# Exploring mutations in a nanobody against a SnoaL-like protein

The target is a SnoaL-like domain-containing protein from Alphaproteobacteria.

Target sequence: MACRGSRRGCSPPLAGQTTMPIELPTPIAAYVAANARLDVDGMLASFSADAVLRDNGTAFRGHAEIRRLLEEEVVAASAIFTPDSVRHEDGQVVVEGPAHGDFKGSPIRFTYRFTLGNDAIKAVEITA

Starting nanobody, numbered sequentially rather than by an antibody scheme: QVQLQESGGGLVQPGGSLTLSCAASGYTISNKGMGWFRQAPGKENEGVAAILGIFGIITYADSVKGRFTISRDNAKDTVYLRMNSLKPEDTAIYYCASGGYIRLKPSEDYYWGQGTQVTVSS

Here is the predicted structure of the unmutated complex.
Amino acid sequence: MACRGSRRGCSPPLAGQTTMPIELPTPIAAYVAANARLDVDGMLASFSADAVLRDNGTAFRGHAEIRRLLEEEVVAASAIFTPDSVRHEDGQVVVEGPAHGDFKGSPIRFTYRFTLGNDAIKAVEITA
Amino acid sequence: QVQLQESGGGLVQPGGSLTLSCAASGYTISNKGMGWFRQAPGKENEGVAAILGIFGIITYADSVKGRFTISRDNAKDTVYLRMNSLKPEDTAIYYCASGGYIRLKPSEDYYWGQGTQVTVSS
Repeated sequence: MACRGSRRGCSPPLAGQTTMPIELPTPIAAYVAANARLDVDGMLASFSADAVLRDNGTAFRGHAEIRRLLEEEVVAASAIFTPDSVRHEDGQVVVEGPAHGDFKGSPIRFTYRFTLGNDAIKAVEITA
Repeated sequence: QVQLQESGGGLVQPGGSLTLSCAASGYTISNKGMGWFRQAPGKENEGVAAILGIFGIITYADSVKGRFTISRDNAKDTVYLRMNSLKPEDTAIYYCASGGYIRLKPSEDYYWGQGTQVTVSS
């Protein structure tokens, strides 16, 4: 018996369920995977050439500035972001979760607001 | 309104020690970058020590490594600069600064204190 036209047995994902897999757009999933390895080149590869990263209000424009931030903060603290929720809001992909690492007060919960274009991260706003 | 108030400056002999304090008001420093900068007579403003941001990563100018220590007390919203083995070349006005992310390069986008004078002289 095949499930056709949503007759039965097909339920939408439940909002807020932590047991459901998190599905991330390809460039975000690639960023998260590279971050888990502390792979700066991998994390940068997900960003467009003119991408803007805003970290707690401070803007970093383009790969050179973003690399500097990733090296000075993310790698230096061994900070690994583990998404536990995702939602789409006003044309942005909003991803939340803890970051664990070698820093006082670990873990800290972060909110990443991604703006995507041409299968790349064009902008991200990171807040805690 | 954000205010940063430095204190603890003064006159000290070479080889002496001094601890500067920077008290923040209207501002919670626990998730902020905090830094100390100095300007000697005839010199440009330069970064001395910083806590870069929320992860608490610390960096120092090469000229003060091993002699100066930056720290903060989040309960008091206060950052400190403990200065040991002071030299005449450390004579400067010392400024506290804050922002979401602080590097040792001065920026007009930071919040700035008024400065406190440190003079190292015989």

All structures and binding changes described here are computed predictions, not laboratory measurements.

## Leucine 52 to arginine

Problem: Explain what mutating the binder's leucine 52 to arginine, in CDR2, does to predicted binding.

Solution: It enhances predicted binding. Leu52 only grazes Glu72 and Glu73 on a target helix, whereas arginine forms a salt bridge with Glu73 and a hydrogen bond to the Glu72 backbone. The binder's Tyr101 also gains a hydrogen bond to Glu73. A long, positive side chain appears to suit this acidic patch, and the mutant becomes the running best.

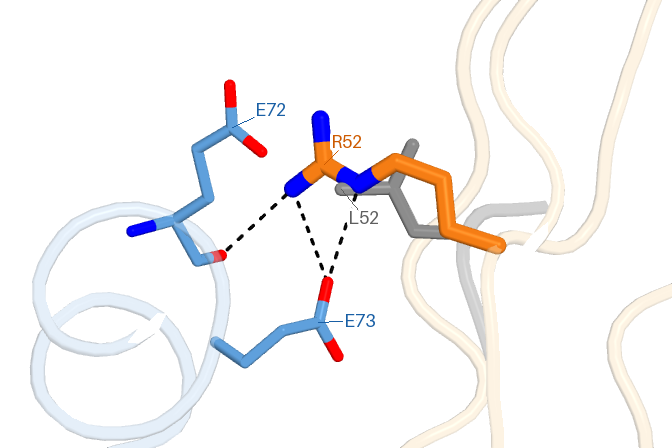
Leucine 52 (gray) to arginine (orange), with target residues Glu72 and Glu73 in blue. Throughout, dashed lines are the polar contacts of just the one model drawn; the discussion ignores those that don't recur across predictions.

## Glycine 100 to valine

Problem: I would appreciate your view: is changing glycine 100 to valine, in CDR3, expected to make the binder stick better?

Solution: No, it makes predicted binding far worse. Glycine makes only slight contact, and valine packs against the target's Thr58. However, the binder's Tyr101 loses its packing and backbone hydrogen bond with Thr58, and its Asn31 loses a backbone hydrogen bond to the target's Asn56. A side chain here probably displaces the loop, outweighing a new salt bridge from binder Arg52 to target Glu72. Glycine stays.

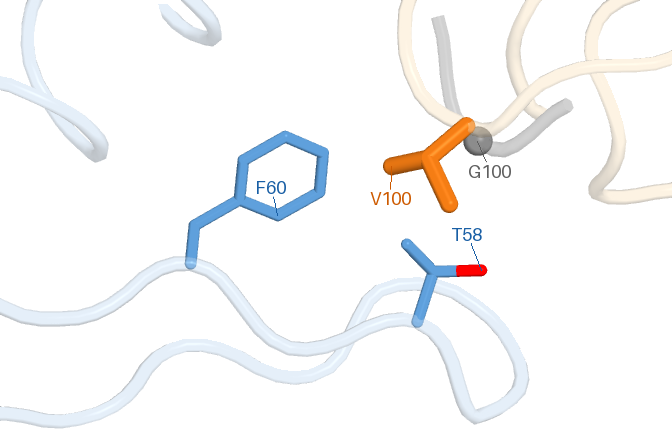
Glycine 100 to valine near target Thr58 and Phe60, with the old binder laid onto the new pose.

## Arginine 52 to isoleucine

Problem: Could you tell me whether changing the binder's arginine 52 to isoleucine improves its predicted affinity?

Solution: No, predicted affinity drops. Isoleucine rests against the target's Glu73 but cannot make the salt bridge or the hydrogen bond to the Glu72 backbone. Glu73 also loses its packing with the binder's Ile57 and its hydrogen bond with Tyr101. Nonpolar contact seems a poor substitute for charge pairing, so Arg52 is kept.

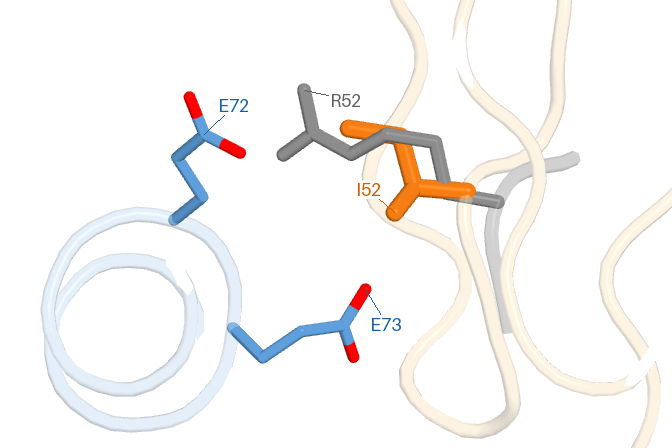
Arginine 52 to isoleucine beside target Glu72 and Glu73.

## Isoleucine 54 to leucine

Problem: Assess whether mutating isoleucine 54 to leucine, in the binder's CDR2, damages modelled binding.

Solution: It does; modelled binding suffers badly. Ile54 lies against the target's hydrophobic strand residues Ile108 and Phe110. Leucine keeps Phe110 but trades Ile108 for the acidic Asp55 and Glu73, while the binder's Phe55 picks up the target's Val74. Moving the branch one carbon outward may steer this greasy side chain toward less suitable partners. The running best is unchanged.

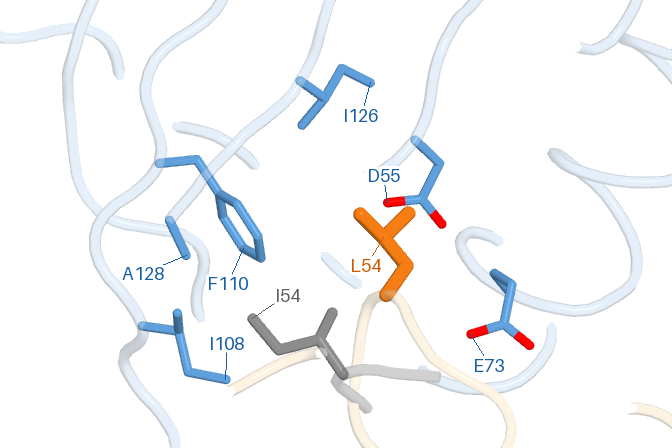
Isoleucine 54 to leucine among target Asp55, Glu73, Ile108 and Phe110.

## Arginine 52 to tyrosine

Problem: Say whether changing the binder's arginine 52 to tyrosine hurts or helps predicted binding.

Solution: It is predicted to hurt greatly. The mutant cannot be placed reliably on the target, so its contacts are unknown. Tyrosine cannot replace the salt bridge to the target's Glu73, and its rigid ring may also fit poorly. Arg52 remains.

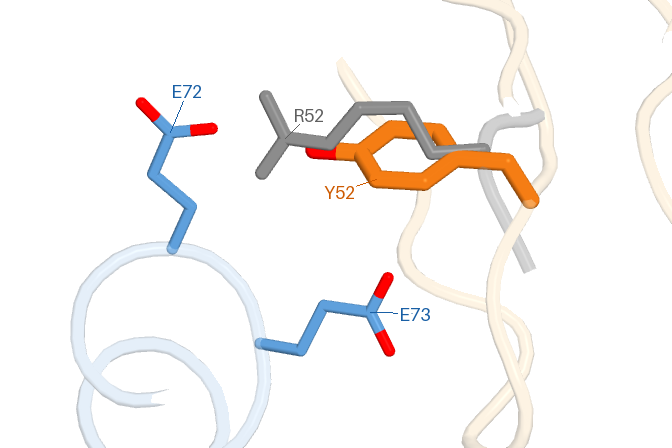
Arginine 52 to tyrosine, shown with target Glu72 and Glu73.

## Tyrosine 101 to asparagine

Problem: Explain what mutating tyrosine 101 to asparagine, in the binder's CDR3, does to computed binding.

Solution: It severely impairs computed binding. Tyr101 lies across the target's Thr58, Phe60, Leu69 and Glu73, with hydrogen bonds to Glu72, Glu73 and, through its backbone, Thr58. The mutant has no trustworthy pose to compare, but asparagine is plausibly too small and polar to cover that surface. Tyrosine is retained.

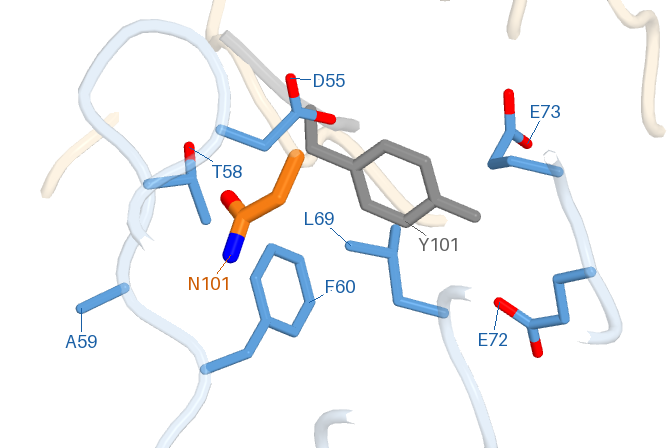
Tyrosine 101 to asparagine, laid onto the earlier design's pose, near target Thr58, Phe60, Leu69, Glu72 and Glu73.

## Isoleucine 54 to valine

Problem: In your view, is changing the binder's isoleucine 54 to valine expected to make it stick better?

Solution: Yes, it improves predicted binding. Valine touches the same target residues, Ile108 and Phe110, so the contacts do not explain the gain. It keeps isoleucine's branch next to the backbone with one carbon fewer, which may ease the fit. This mutant, carrying Arg52 and Val54, becomes the running best.

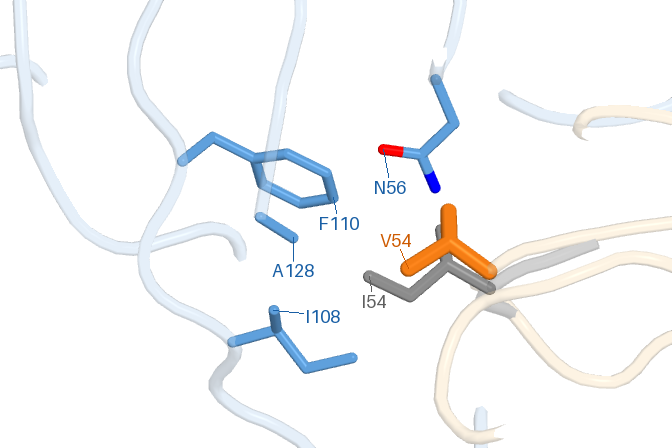
Isoleucine 54 to valine near target Asn56, Ile108, Phe110 and Ala128.

## Isoleucine 57 to asparagine

Problem: I'd be obliged if you could tell me whether mutating isoleucine 57 to asparagine, in the binder's CDR2, improves predicted affinity.

Solution: No, predicted affinity falls. Both residues pack against the target's Glu73, and asparagine adds a hydrogen bond to it, so the contacts alone do not account for the loss. The new bond may not repay the cost of stripping water from an amide. Ile57 stays.

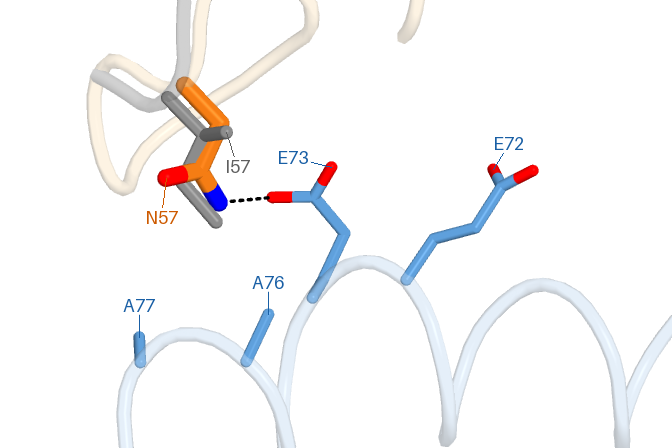
Isoleucine 57 to asparagine beside target Glu72, Glu73, Ala76 and Ala77.

## Tyrosine 101 to isoleucine

Problem: Assess whether changing the binder's tyrosine 101 to isoleucine damages modelled binding.

Solution: It doesn't; modelled binding is about the same. Isoleucine gives up the hydrogen bonds to the target's Glu72 and Glu73, yet still covers Thr58, Phe60, Leu69 and Glu73, keeps the backbone bond to Thr58 and adds contact with Asp55. This suggests that nonpolar coverage matters more here than the hydroxyl. Without a gain, the running best keeps Tyr101.

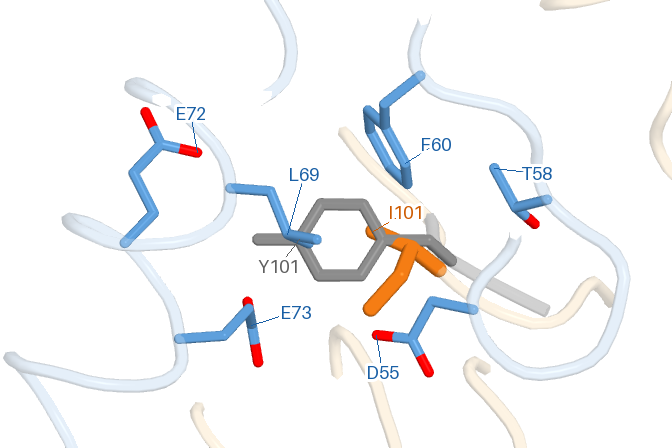
Tyrosine 101 to isoleucine among target Asp55, Thr58, Phe60, Leu69, Glu72 and Glu73.

## Valine 54 to tyrosine

Problem: Say whether mutating the binder's valine 54 to tyrosine hurts or helps predicted binding.

Solution: It hurts predicted binding. Tyrosine keeps the target's Phe110, reaches Asn56 and Ala128, and forms a hydrogen bond to the Ile126 backbone. Like leucine, though, it loses Ile108. A compact fit against Ile108 and Phe110 seems worth more than a wider reach, and Val54 is kept.

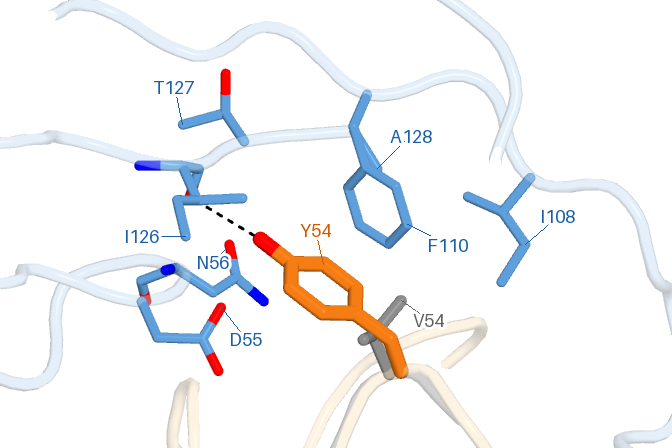
Valine 54 to tyrosine near target Asn56, Ile108, Phe110, Ile126 and Ala128.

## Arginine 103 to asparagine

Problem: Explain what changing arginine 103 to asparagine, in the binder's CDR3, does to computed binding.

Solution: It greatly impairs computed binding. Arg103 lies against the target's Arg68, despite their like charges, and forms a salt bridge with Glu72. The shorter, neutral asparagine makes no lasting contact. The lost bridge and packing apparently outweigh any relief from repulsion, so Arg103 remains.

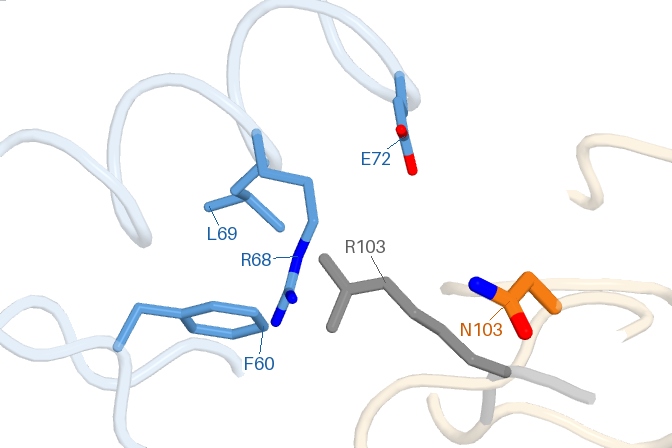
Arginine 103 to asparagine, shown with target Phe60, Arg68, Leu69 and Glu72.

## Serine 30 to arginine

Problem: I would welcome your view: is mutating serine 30 to arginine, in CDR1, expected to make the binder stick better?

Solution: Yes, predicted binding improves. Neither residue touches the target consistently, so the contacts offer no explanation. Longer-range attraction to the acidic surface is one untested possibility. Arg30 joins Arg52 and Val54 in the running best.

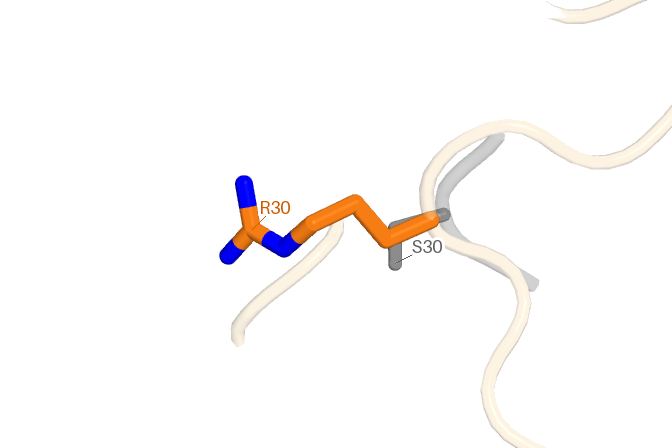
Serine 30 to arginine, with no target residue close enough to be drawn.

## Tyrosine 101 to threonine

Problem: Could you tell me whether changing the binder's tyrosine 101 to threonine improves predicted affinity?

Solution: No, predicted affinity drops sharply. Threonine keeps the backbone bond to the target's Thr58, packs against Thr58 and Phe60, and adds a hydrogen bond to Asp55. It no longer reaches Leu69, Glu72 or Glu73. Since isoleucine manages without the hydrogen bonds to the glutamates, lost nonpolar packing is the likelier cause. Tyr101 stays.

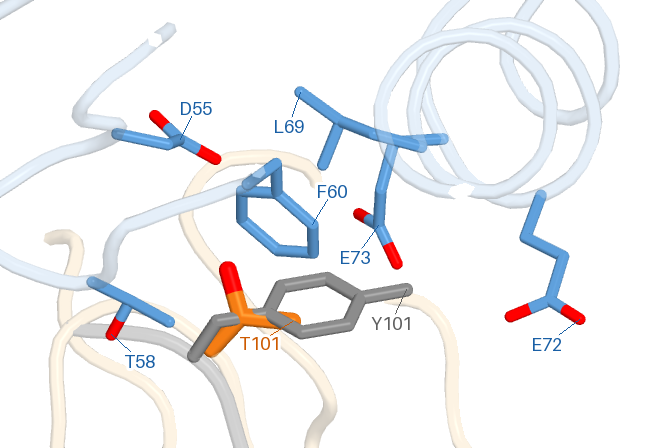
Tyrosine 101 to threonine among target Asp55, Thr58, Phe60, Leu69, Glu72 and Glu73.

## Arginine 52 to isoleucine, alongside Arg30 and Val54

Problem: Assess whether mutating arginine 52 to isoleucine damages modelled binding now that the binder carries Arg30 and Val54.

Solution: It does; modelled binding suffers heavily. The salt bridge to the target's Glu73 and the bond to the Glu72 backbone vanish, and isoleucine merely brushes Glu73. The binder's Ile57 shifts from Glu73 to Ala77, and its Tyr101 loses a hydrogen bond to Glu73. A new backbone bond from binder Gly53 to Glu73 seemingly cannot replace the charge pair. Arg52 is retained.

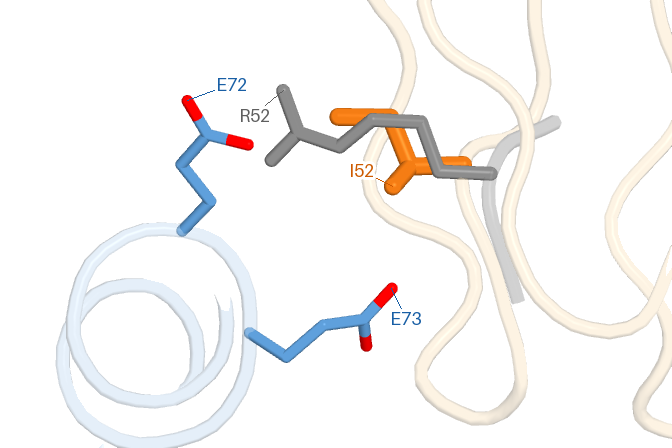
Arginine 52 to isoleucine next to target Glu72 and Glu73.

## Phenylalanine 55 to leucine

Problem: Say whether changing phenylalanine 55 to leucine, in the binder's CDR2, hurts or helps predicted binding.

Solution: It is predicted to hurt. Phe55 nestles among the target's Glu73, Ala77, Ala79, Phe103 and Phe110. Leucine loses both alanines, and the binder's Gly100 loses its backbone hydrogen bond to the target's Thr58. The aromatic ring probably fills this largely hydrophobic site more completely. Phe55 stays.

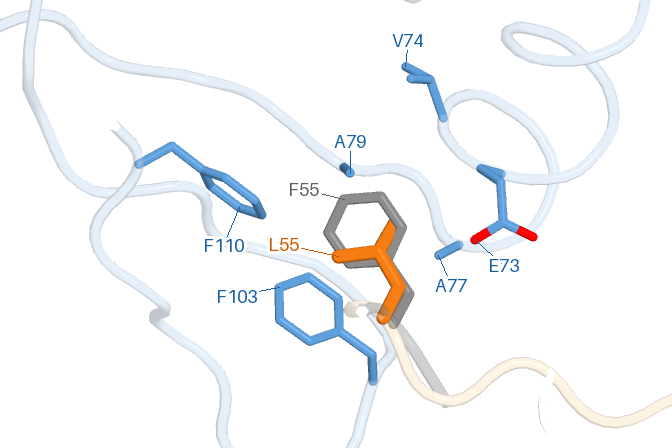
Phenylalanine 55 to leucine among target Glu73, Ala77, Ala79, Phe103 and Phe110.

## The resulting design

The best design combines leucine 52 to arginine, isoleucine 54 to valine and serine 30 to arginine. It is predicted to bind far better than the starting nanobody, with a confidently modelled interface.

Final sequence: QVQLQESGGGLVQPGGSLTLSCAASGYTIRNKGMGWFRQAPGKENEGVAAIRGVFGIITYADSVKGRFTISRDNAKDTVYLRMNSLKPEDTAIYYCASGGYIRLKPSEDYYWGQGTQVTVSS

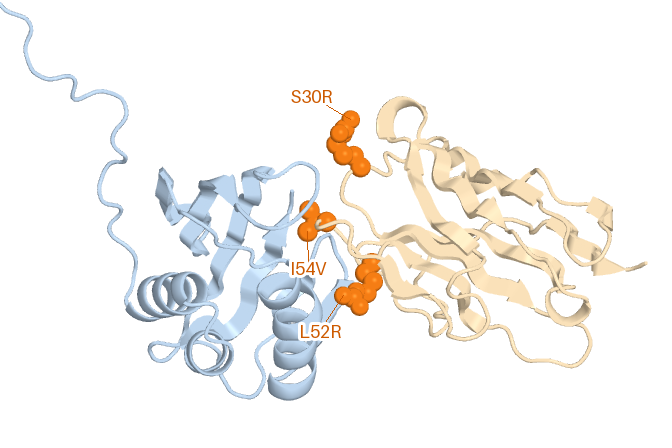
The final complex, with the target pale blue, the binder pale orange and the side chains that differ from the start as orange spheres.

## What this target wants from a binder

The predictions favor arginines at binder positions 52 and 103, paired with the target's Glu73 and Glu72 respectively. They also favor three well-fitted hydrophobic contacts: a small beta-branched residue at 54 against target Ile108 and Phe110, phenylalanine at 55 reaching target Ala77 and Ala79, and tyrosine or isoleucine at 101 spanning target Thr58, Phe60, Leu69 and Glu73. On the binder, Gly100 appears to leave room for backbone hydrogen bonds to the target, and Arg30 helps without steady contact.

The predictions argue against removing either salt bridge, placing valine at 100, using leucine or tyrosine at 54, shrinking 55 to leucine, or putting small polar residues at 57 or 101. An added hydrogen bond does not by itself promise better predicted binding, especially when it comes at the expense of nonpolar packing.